Student: The target is a DinB-like domain-containing protein from Chloroflexota: MNERERIIVEFDKSRERMRAVVAQADLRQTIYPRWTMKEVLDHISGWDDAVILILKALINGVSEDMPSVRGINLYNEETVATRQALSYEHSLREWEASREAMKKLIREVPDEKMTAVFPFPWGGGGNVAEMLAIFYEHEREHAEEIHGILEKGR

The starting design is a 91-residue minibinder: MSYEEYIERLSPEQRRAAEELYSLVKRFLEKRGERLTPESLVKAYVEDRDFRIRFLAKGGKIFKILGPDIYSKIFKFLFAELADEYILFDV

Co-folded model of the target and the binder:
Amino acid sequence: MNERERIIVEFDKSRERMRAVVAQADLRQTIYPRWTMKEVLDHISGWDDAVILILKALINGVSEDMPSVRGINLYNEETVATRQALSYEHSLREWEASREAMKKLIREVPDEKMTAVFPFPWGGGGNVAEMLAIFYEHEREHAEEIHGILEKGR
Amino acid sequence: MSYEEYIERLSPEQRRAAEELYSLVKRFLEKRGERLTPESLVKAYVEDRDFRIRFLAKGGKIFKILGPDIYSKIFKFLFAELADEYILFDV
């Protein structure tokens, strides 16, 4: 299994854990302060957007100004606030579709670009495998935290 | 309550930020060859990832002034009644 496929397997594992908690969540239950499941999905989708832009820039050999340089917390709040007027069904659909678009781009990264160093959308830097590992661990961590919250609420 | 009535209740600084947000949204749609309508805005936001990202990048100062509650309310007015019925099939 090549490195791109190994990374995609990790995203699929994290997504399956997230699907399990999405299926169990009460849509009105606060998961984190001020957030229900809808806001969690919108938060994840917002970072898929940022990762997609970086992957496109890397594949096309161009520079891209990252939208998040003002701070992670500001980006998180803007991402959720702009989607508040859209339905939960939209949030579910976007969360699925954005991830599929991202996985397609991962498969398209040329071998010579796999080791390139670039700034990450959330700050810091490294290569594409390092960026993507942080990102699939991010969703896995949300899934584990939410699972614990839902089990405690039983 | 109308959008104009809502905006009149904001502080002077918040009202200027809201007006700037409206202008920003309008300019992005004009670059697409579109007038600002609820339909054109929802379509652009839902279908165009570059619009979403560039919009957020340009709007950060505005968001800081308005805060999440006012910012979200303004977007609710701008998306109007179509937001609840709009389902993405091809994003």
């Amino acid at each position: 299994m090549n490195e791109r496929e190994r990374i995609i397997v990790e995203f699929d594992k994290s997504r399956e854990r997230m699907r399990a908690v999405v299926a169990q969540a009460d849509l009105r239950q606060t998961i984190y302060p001020r957030w229900t499941m809808k806001e969690v999905l919108d938060h994840i989708s917002g970072w898929d957007d940022a990762v997609i832009l970086i992957l496109k820039a890397l594949i096309n050999g161009v520079s891209e100004d990252m939208p998040s340089v003002r701070g992670i917390n500001l980006y998180n709040e803007e991402t959720v606030a702009t989607r508040q007027a859209l339905s939960y069904e939209h949030s579910l659909r976007e969360w699925e579709a954005s991830r599929e678009a991202m996985k397609k781009l991962i498969r398209e990264v040329p071998d010579e670009k796999m080791t390139a160093v670039f700034p990450f959308p959330w700050g810091g830097g490294g290569n594409v495998a390092e960026m993507l590992a942080i990102f699939y661990e991010h969703e896995r961590e949300h899934a584990e935290e939410i699972h614990g919250i839902l089990e405690k609420g039983r | 309550m109308s959008y104009e009535e809502y905006i009149e209740r904001l502080s002077p600084e918040q009202r200027r930020a809201a007006e700037e947000l409206y202008s920003l949204v309008k300019r992005f749609l004009e670059k697409r060859g579109e007038r600002l309508t609820p339909e054109s805005l929802v379509k652009a936001y839902v279908e165009d990832r570059d619009f979403r990202i560039r919009f957020l990048a340009k709007g950060g100062k505005i968001f800081k002034i308005l805060g999440p509650d006012i910012y979200s309310k303004i977007f609710k007015f701008l998306f109007a009644e179509l937001a609840d019925e709009y389902i993405l099939f091809d994003v």

How does it sit on the target?

Tutor: It has no reliable placement. Every structure and outcome here is computed, and none comes from measurement.

Student: The first design makes binder edits Y45W/I53Y/G59R, with no established contacts to lose. Is it worth pursuing for binding?

Tutor: Not for binding, which is predicted to be about unchanged. Three larger side chains leave the placement unresolved, and the start remains the baseline.

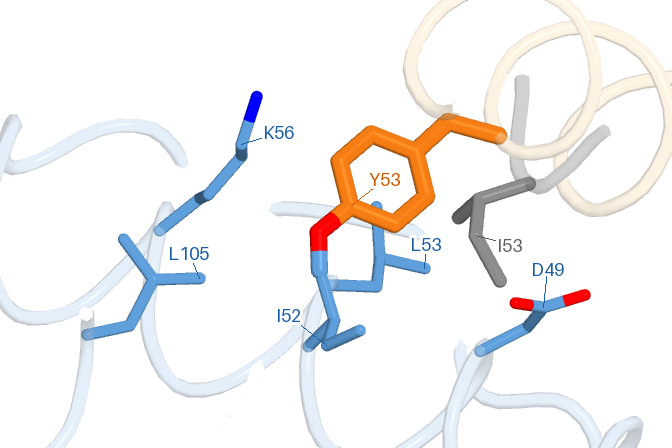
I53Y, with the old binder overlaid on the new pose, shows the old side chain gray, the new orange, and target D49, I52, L53 and K56 blue. Here and below, any dashes link polar atoms that lie close in one sampled model; some don't hold up in repeat predictions, and the text doesn't count them.

Student: From that unplaced start, does the binder bind better with I53V/S72A/D90E?

Tutor: Yes, predicted binding is better, and this becomes the baseline. V53 rests against target D49 and L53, and A72 against target A81 and Q84, while E90 makes no lasting contact. Small nonpolar side chains may let the helices approach closely, though no edit can be credited alone.

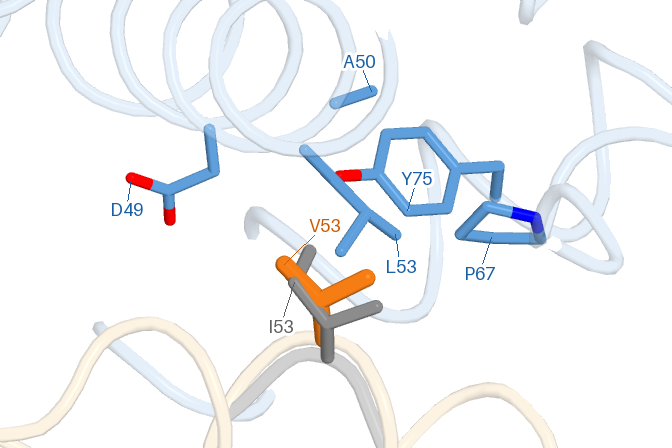
I53V beside target D49, A50 and L53.

Student: Binder F63 touches target L74, E77, E78 and A81, while K64, F75 and K76 touch target L74, T82 and A85, respectively. Does F63I/K64E/F75W/K76H compromise recognition?

Tutor: No, modelled recognition is about the same, so the baseline stays. I63 keeps only target E77 and E78, the other three keep their partners, and binder Y71 gains target E78 and A81, perhaps compensating.

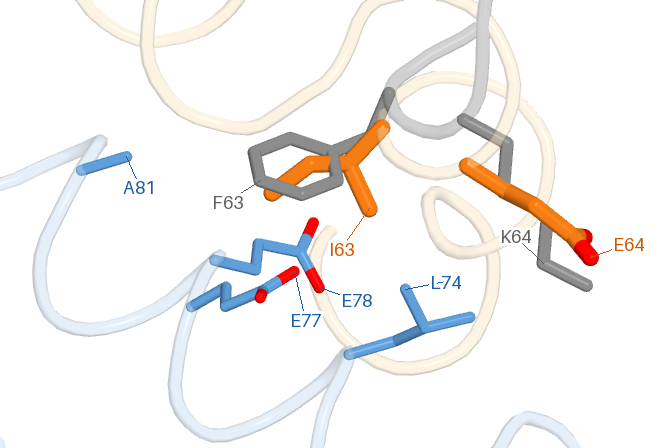
F63I/K64E beside target L74, E77, E78 and A81.

Student: V46L/G60N/F63E changes F63 again, plus V46, which lies against target L86 and H90, and G60, which grazes target R70, L74 and E78. Is it likely to be harmful?

Tutor: Yes, predicted binding is worse, with no dependable pose. Target E77 and E78 may repel a glutamate at 63, and the loop may need glycine's flexibility.

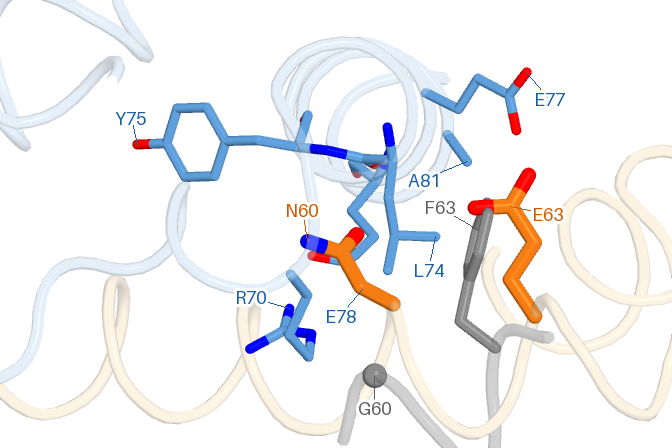
G60N/F63E, overlaid on the earlier pose, near target R70, L74, E77 and E78.

Student: F63Y/K64R/F75M revisits the side chains covering the target helix from L74 to T82. Is it worth pursuing?

Tutor: No, it is expected to bind worse, and its placement is uncertain. These positions tolerate other replacements, and the contacts don't explain the difference.

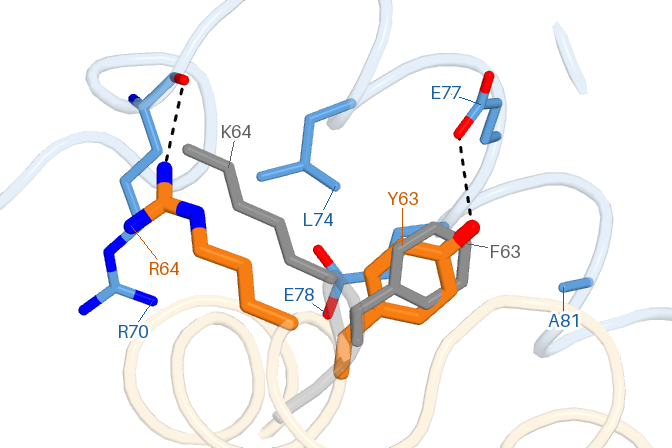
F63Y/K64R near target R70, L74, E77 and E78.

Student: Binder R54 forms a salt bridge with target E64, Y71 touches target T82, and A83 brushes target A85. Is binding better with R54M/Y71F/A83S?

Tutor: No, it is predicted to be worse, without a clear pose. Uncharged methionine cannot keep the salt bridge, a plausible cost, although the other edits may contribute.

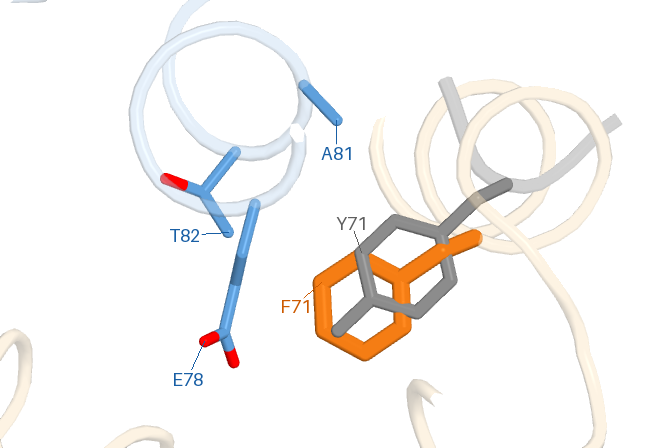
Y71F beside target E78, A81 and T82.

Student: Binder F28 has no stable contact, A57's backbone hydrogen-bonds to target R70, and L88 touches target H90. Does F28Y/A57S/L88I compromise recognition?

Tutor: No, computed recognition improves, making this the baseline. S57 keeps the backbone bond and adds another to target R70 through its hydroxyl, while binder R49 gains packing against target L53. Either may help. Y28 and I88 have no steady partners.

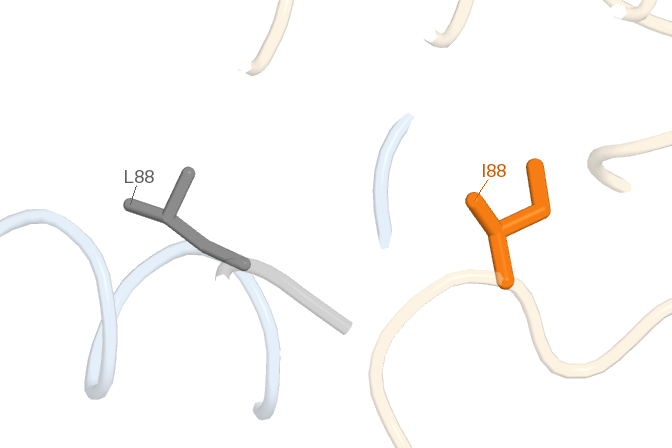
L88I, with the old binder overlaid on the new pose and no target residue near enough to draw.

Student: Binder Y45 hydrogen-bonds to target T82 and R83 and lies against both and L86, while binder E19 and K73 lack steady contacts. Is E19R/Y45F/K73R likely to be harmful?

Tutor: Yes, predicted binding is far worse. None of the new residues holds a contact, and binder F79 loses target L86, although L56 gains target Y75 and G60's backbone bonds to target E78. Phenylalanine lacks tyrosine's hydroxyl and E19R reverses a charge, but the contacts don't establish what causes the drop.

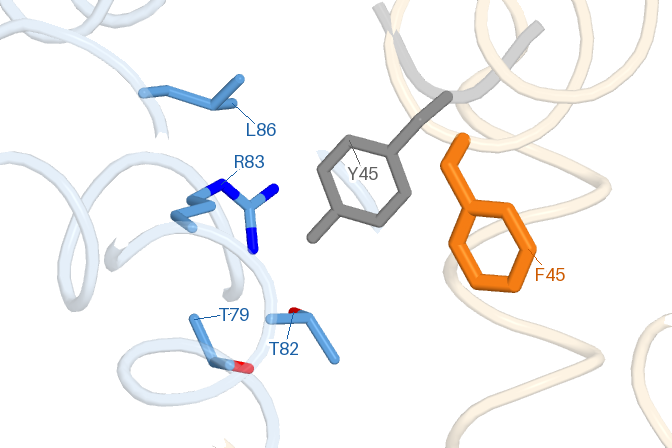
Y45F near target T79, T82, R83 and L86.

Student: Binder V46 now touches target H90, F79 covers target A85 and L86, and E90 has no regular partner. Is V46W/F79S/E90K worth pursuing?

Tutor: No, modelled binding is worse. W46 reaches target R83, L86 and E94, and binder D84 bonds to target S87. However, S79 and K90 hold nothing, and binder Y45 loses packing against target R83 and L86. Losing phenylalanine's nonpolar cover may outweigh the gains.

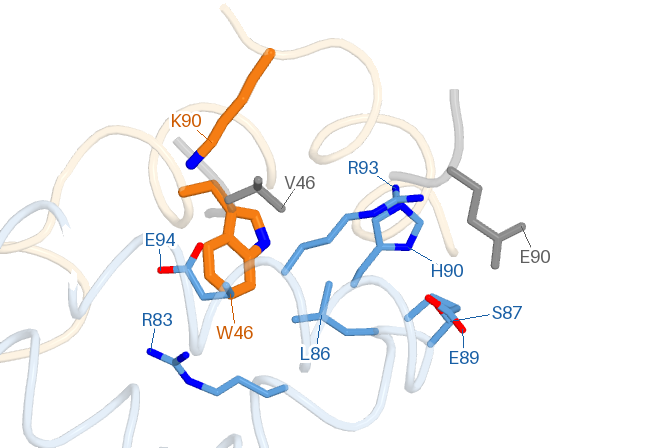
V46W/E90K near target R83, L86, H90 and E94.

Student: Y45H/L56N/F89N/E90Y changes Y45 and E90 again, plus L56, which rests on target E78 and T79, and F89, which skims target H90 and R93. Does it bind better?

Tutor: No, the prediction is far worse, with no settled pose. Polar asparagine may be a poor substitute for leucine's packing, though four edits blur the cause.

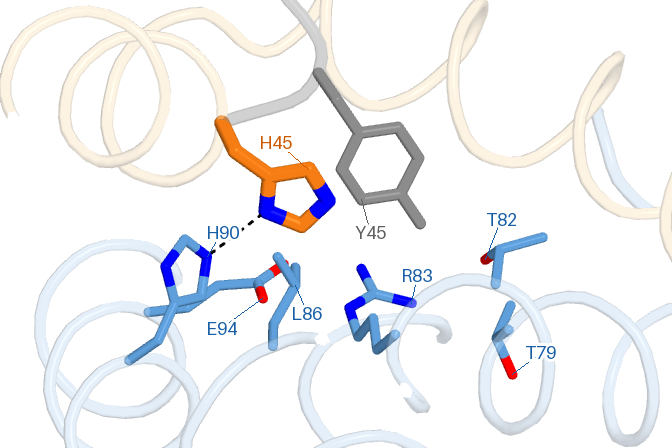
Y45H near target T82, R83 and L86.

Student: L56D/S57L/G60Q/F63L alters residues facing the target from R70 to A81, including the serine bonded to R70. Does it compromise recognition?

Tutor: Yes, predicted recognition suffers greatly, and no reliable placement emerges. Aspartate may be repelled by target E78, and leucine at 57 cannot supply serine's side-chain hydrogen bond.

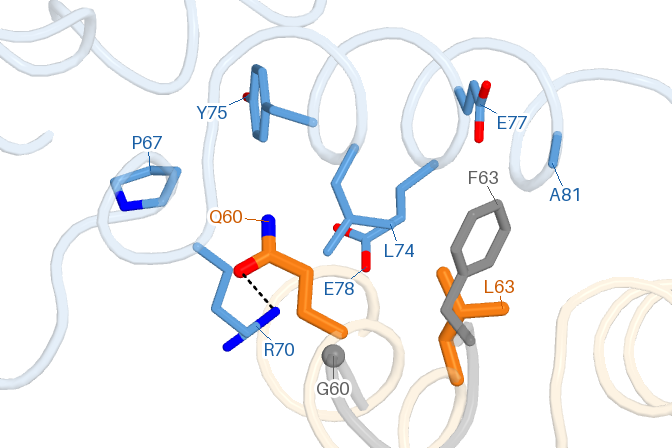
G60Q/F63L near target R70, L74, E77 and E78.

Student: L56Y/S57Y/E90A puts rings at the positions touching target E78, T79 and R70, and shortens the unengaged E90. Is it likely to be harmful?

Tutor: Yes, expected binding is far worse, and the pose is unresolved. Two neighboring tyrosines may be too bulky here.

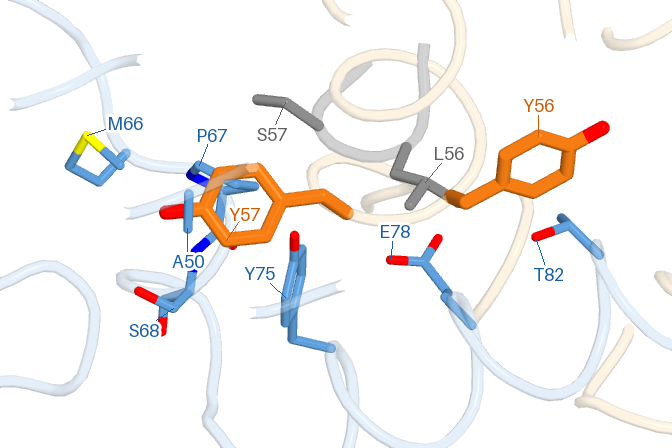
L56Y/S57Y, overlaid on the earlier pose, near target P67, Y75 and E78.

Student: R54E/L56G/S57A shrinks that same pair and changes the arginine bridging to target E64. Is it worth pursuing?

Tutor: No, computed binding is far worse, with no trustworthy pose. Glutamate probably repels target E64, while glycine removes leucine's packing and may loosen the helix. Alanine at 57 already appears in an earlier baseline with a defined pose.

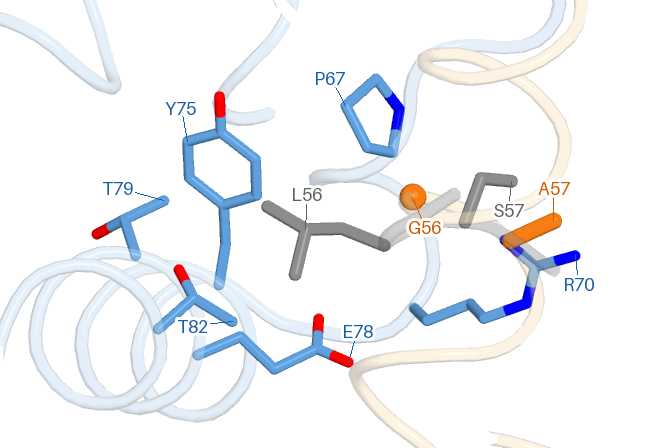
L56G/S57A, overlaid on the earlier pose, near target R70, Y75, E78 and T79.

Student: Binder R49 forms a salt bridge with target D49 and touches target I52 and L53. R52 pairs with target D49 and E94, R54 with target E64, and F75 touches target T82. Is binding better with R49E/R52N/R54Y/F75A?

Tutor: No, it is predicted to be far worse, and the binder cannot be placed reliably. Although R49 and R52 sit near the target's positive K56 and R83, removing three arginines' salt bridges probably costs more than any relieved repulsion returns.

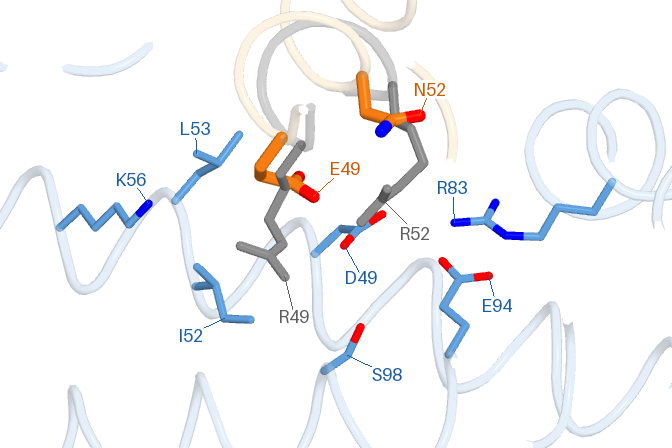
R49E/R52N, overlaid on the earlier pose, near target D49, K56, R83 and E94.

Student: Y45F/K61D/K73R/I87S changes the tyrosine bonded to target T82 and R83, plus three residues without lasting contacts. Does it compromise recognition?

Tutor: No, predicted recognition improves greatly, and this becomes the baseline. F45, D61 and R73 have no steady partners, and binder S87 just grazes target S87. Binder V46 shifts from target H90 to L86, while binder R49 leaves target I52 and L53 to touch S98 and bridge to E94. That rearrangement may explain the gain. Since Y45F/K73R also occurs in a far worse design, the accompanying edits appear decisive.

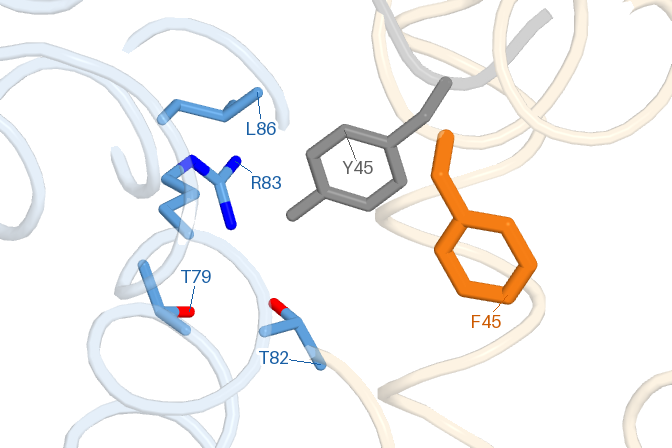
Y45F beside target T79, T82, R83 and L86.

Student: Which design is best overall?

Tutor: This last one, predicted to bind far better than the start, with a confidently modelled interface. It carries F28Y/Y45F/I53V/A57S/K61D/S72A/K73R/I87S/L88I/D90E: MSYEEYIERLSPEQRRAAEELYSLVKRYLEKRGERLTPESLVKAFVEDRDFRVRFLSKGGDIFKILGPDIYARIFKFLFAELADEYSIFEV

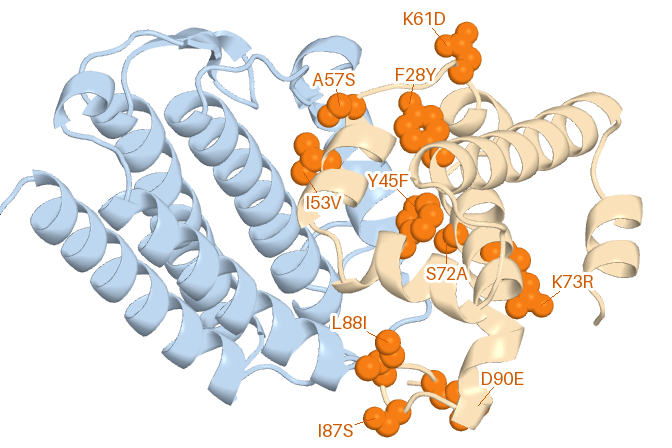
The final complex, with the target pale blue, the binder pale orange, and side chains differing from the start as orange spheres.

Student: What does this target want from a binder?

Tutor: The predictions favor complementary charges around compact nonpolar packing. Binder R49 and R52 pair with target D49 and E94, while R54, K58 and D50 pair with target E64, D65 and K56, respectively. Among them, binder V53 fits against target D49, A50 and L53, and L56 against target Y75, E78 and T79. The backbones of binder L56 and G60 hold target R70.

Further along, the binder's aromatic F63, Y71 and F75 and small A72 cover the target helix from L74 to Q84. Nonpolar V46, I88 and F89 gather around target L86, and I88's backbone bonds to target S87. The binder's Y45 hydroxyl appears dispensable.

The predictions favor keeping the arginines, leucine at 56, a small residue at 57 and glycine at 60. They discourage acids facing target D49, E64 or E78, and bulky rings at binder 56 and 57. Because every design combines edits, these preferences remain inferences.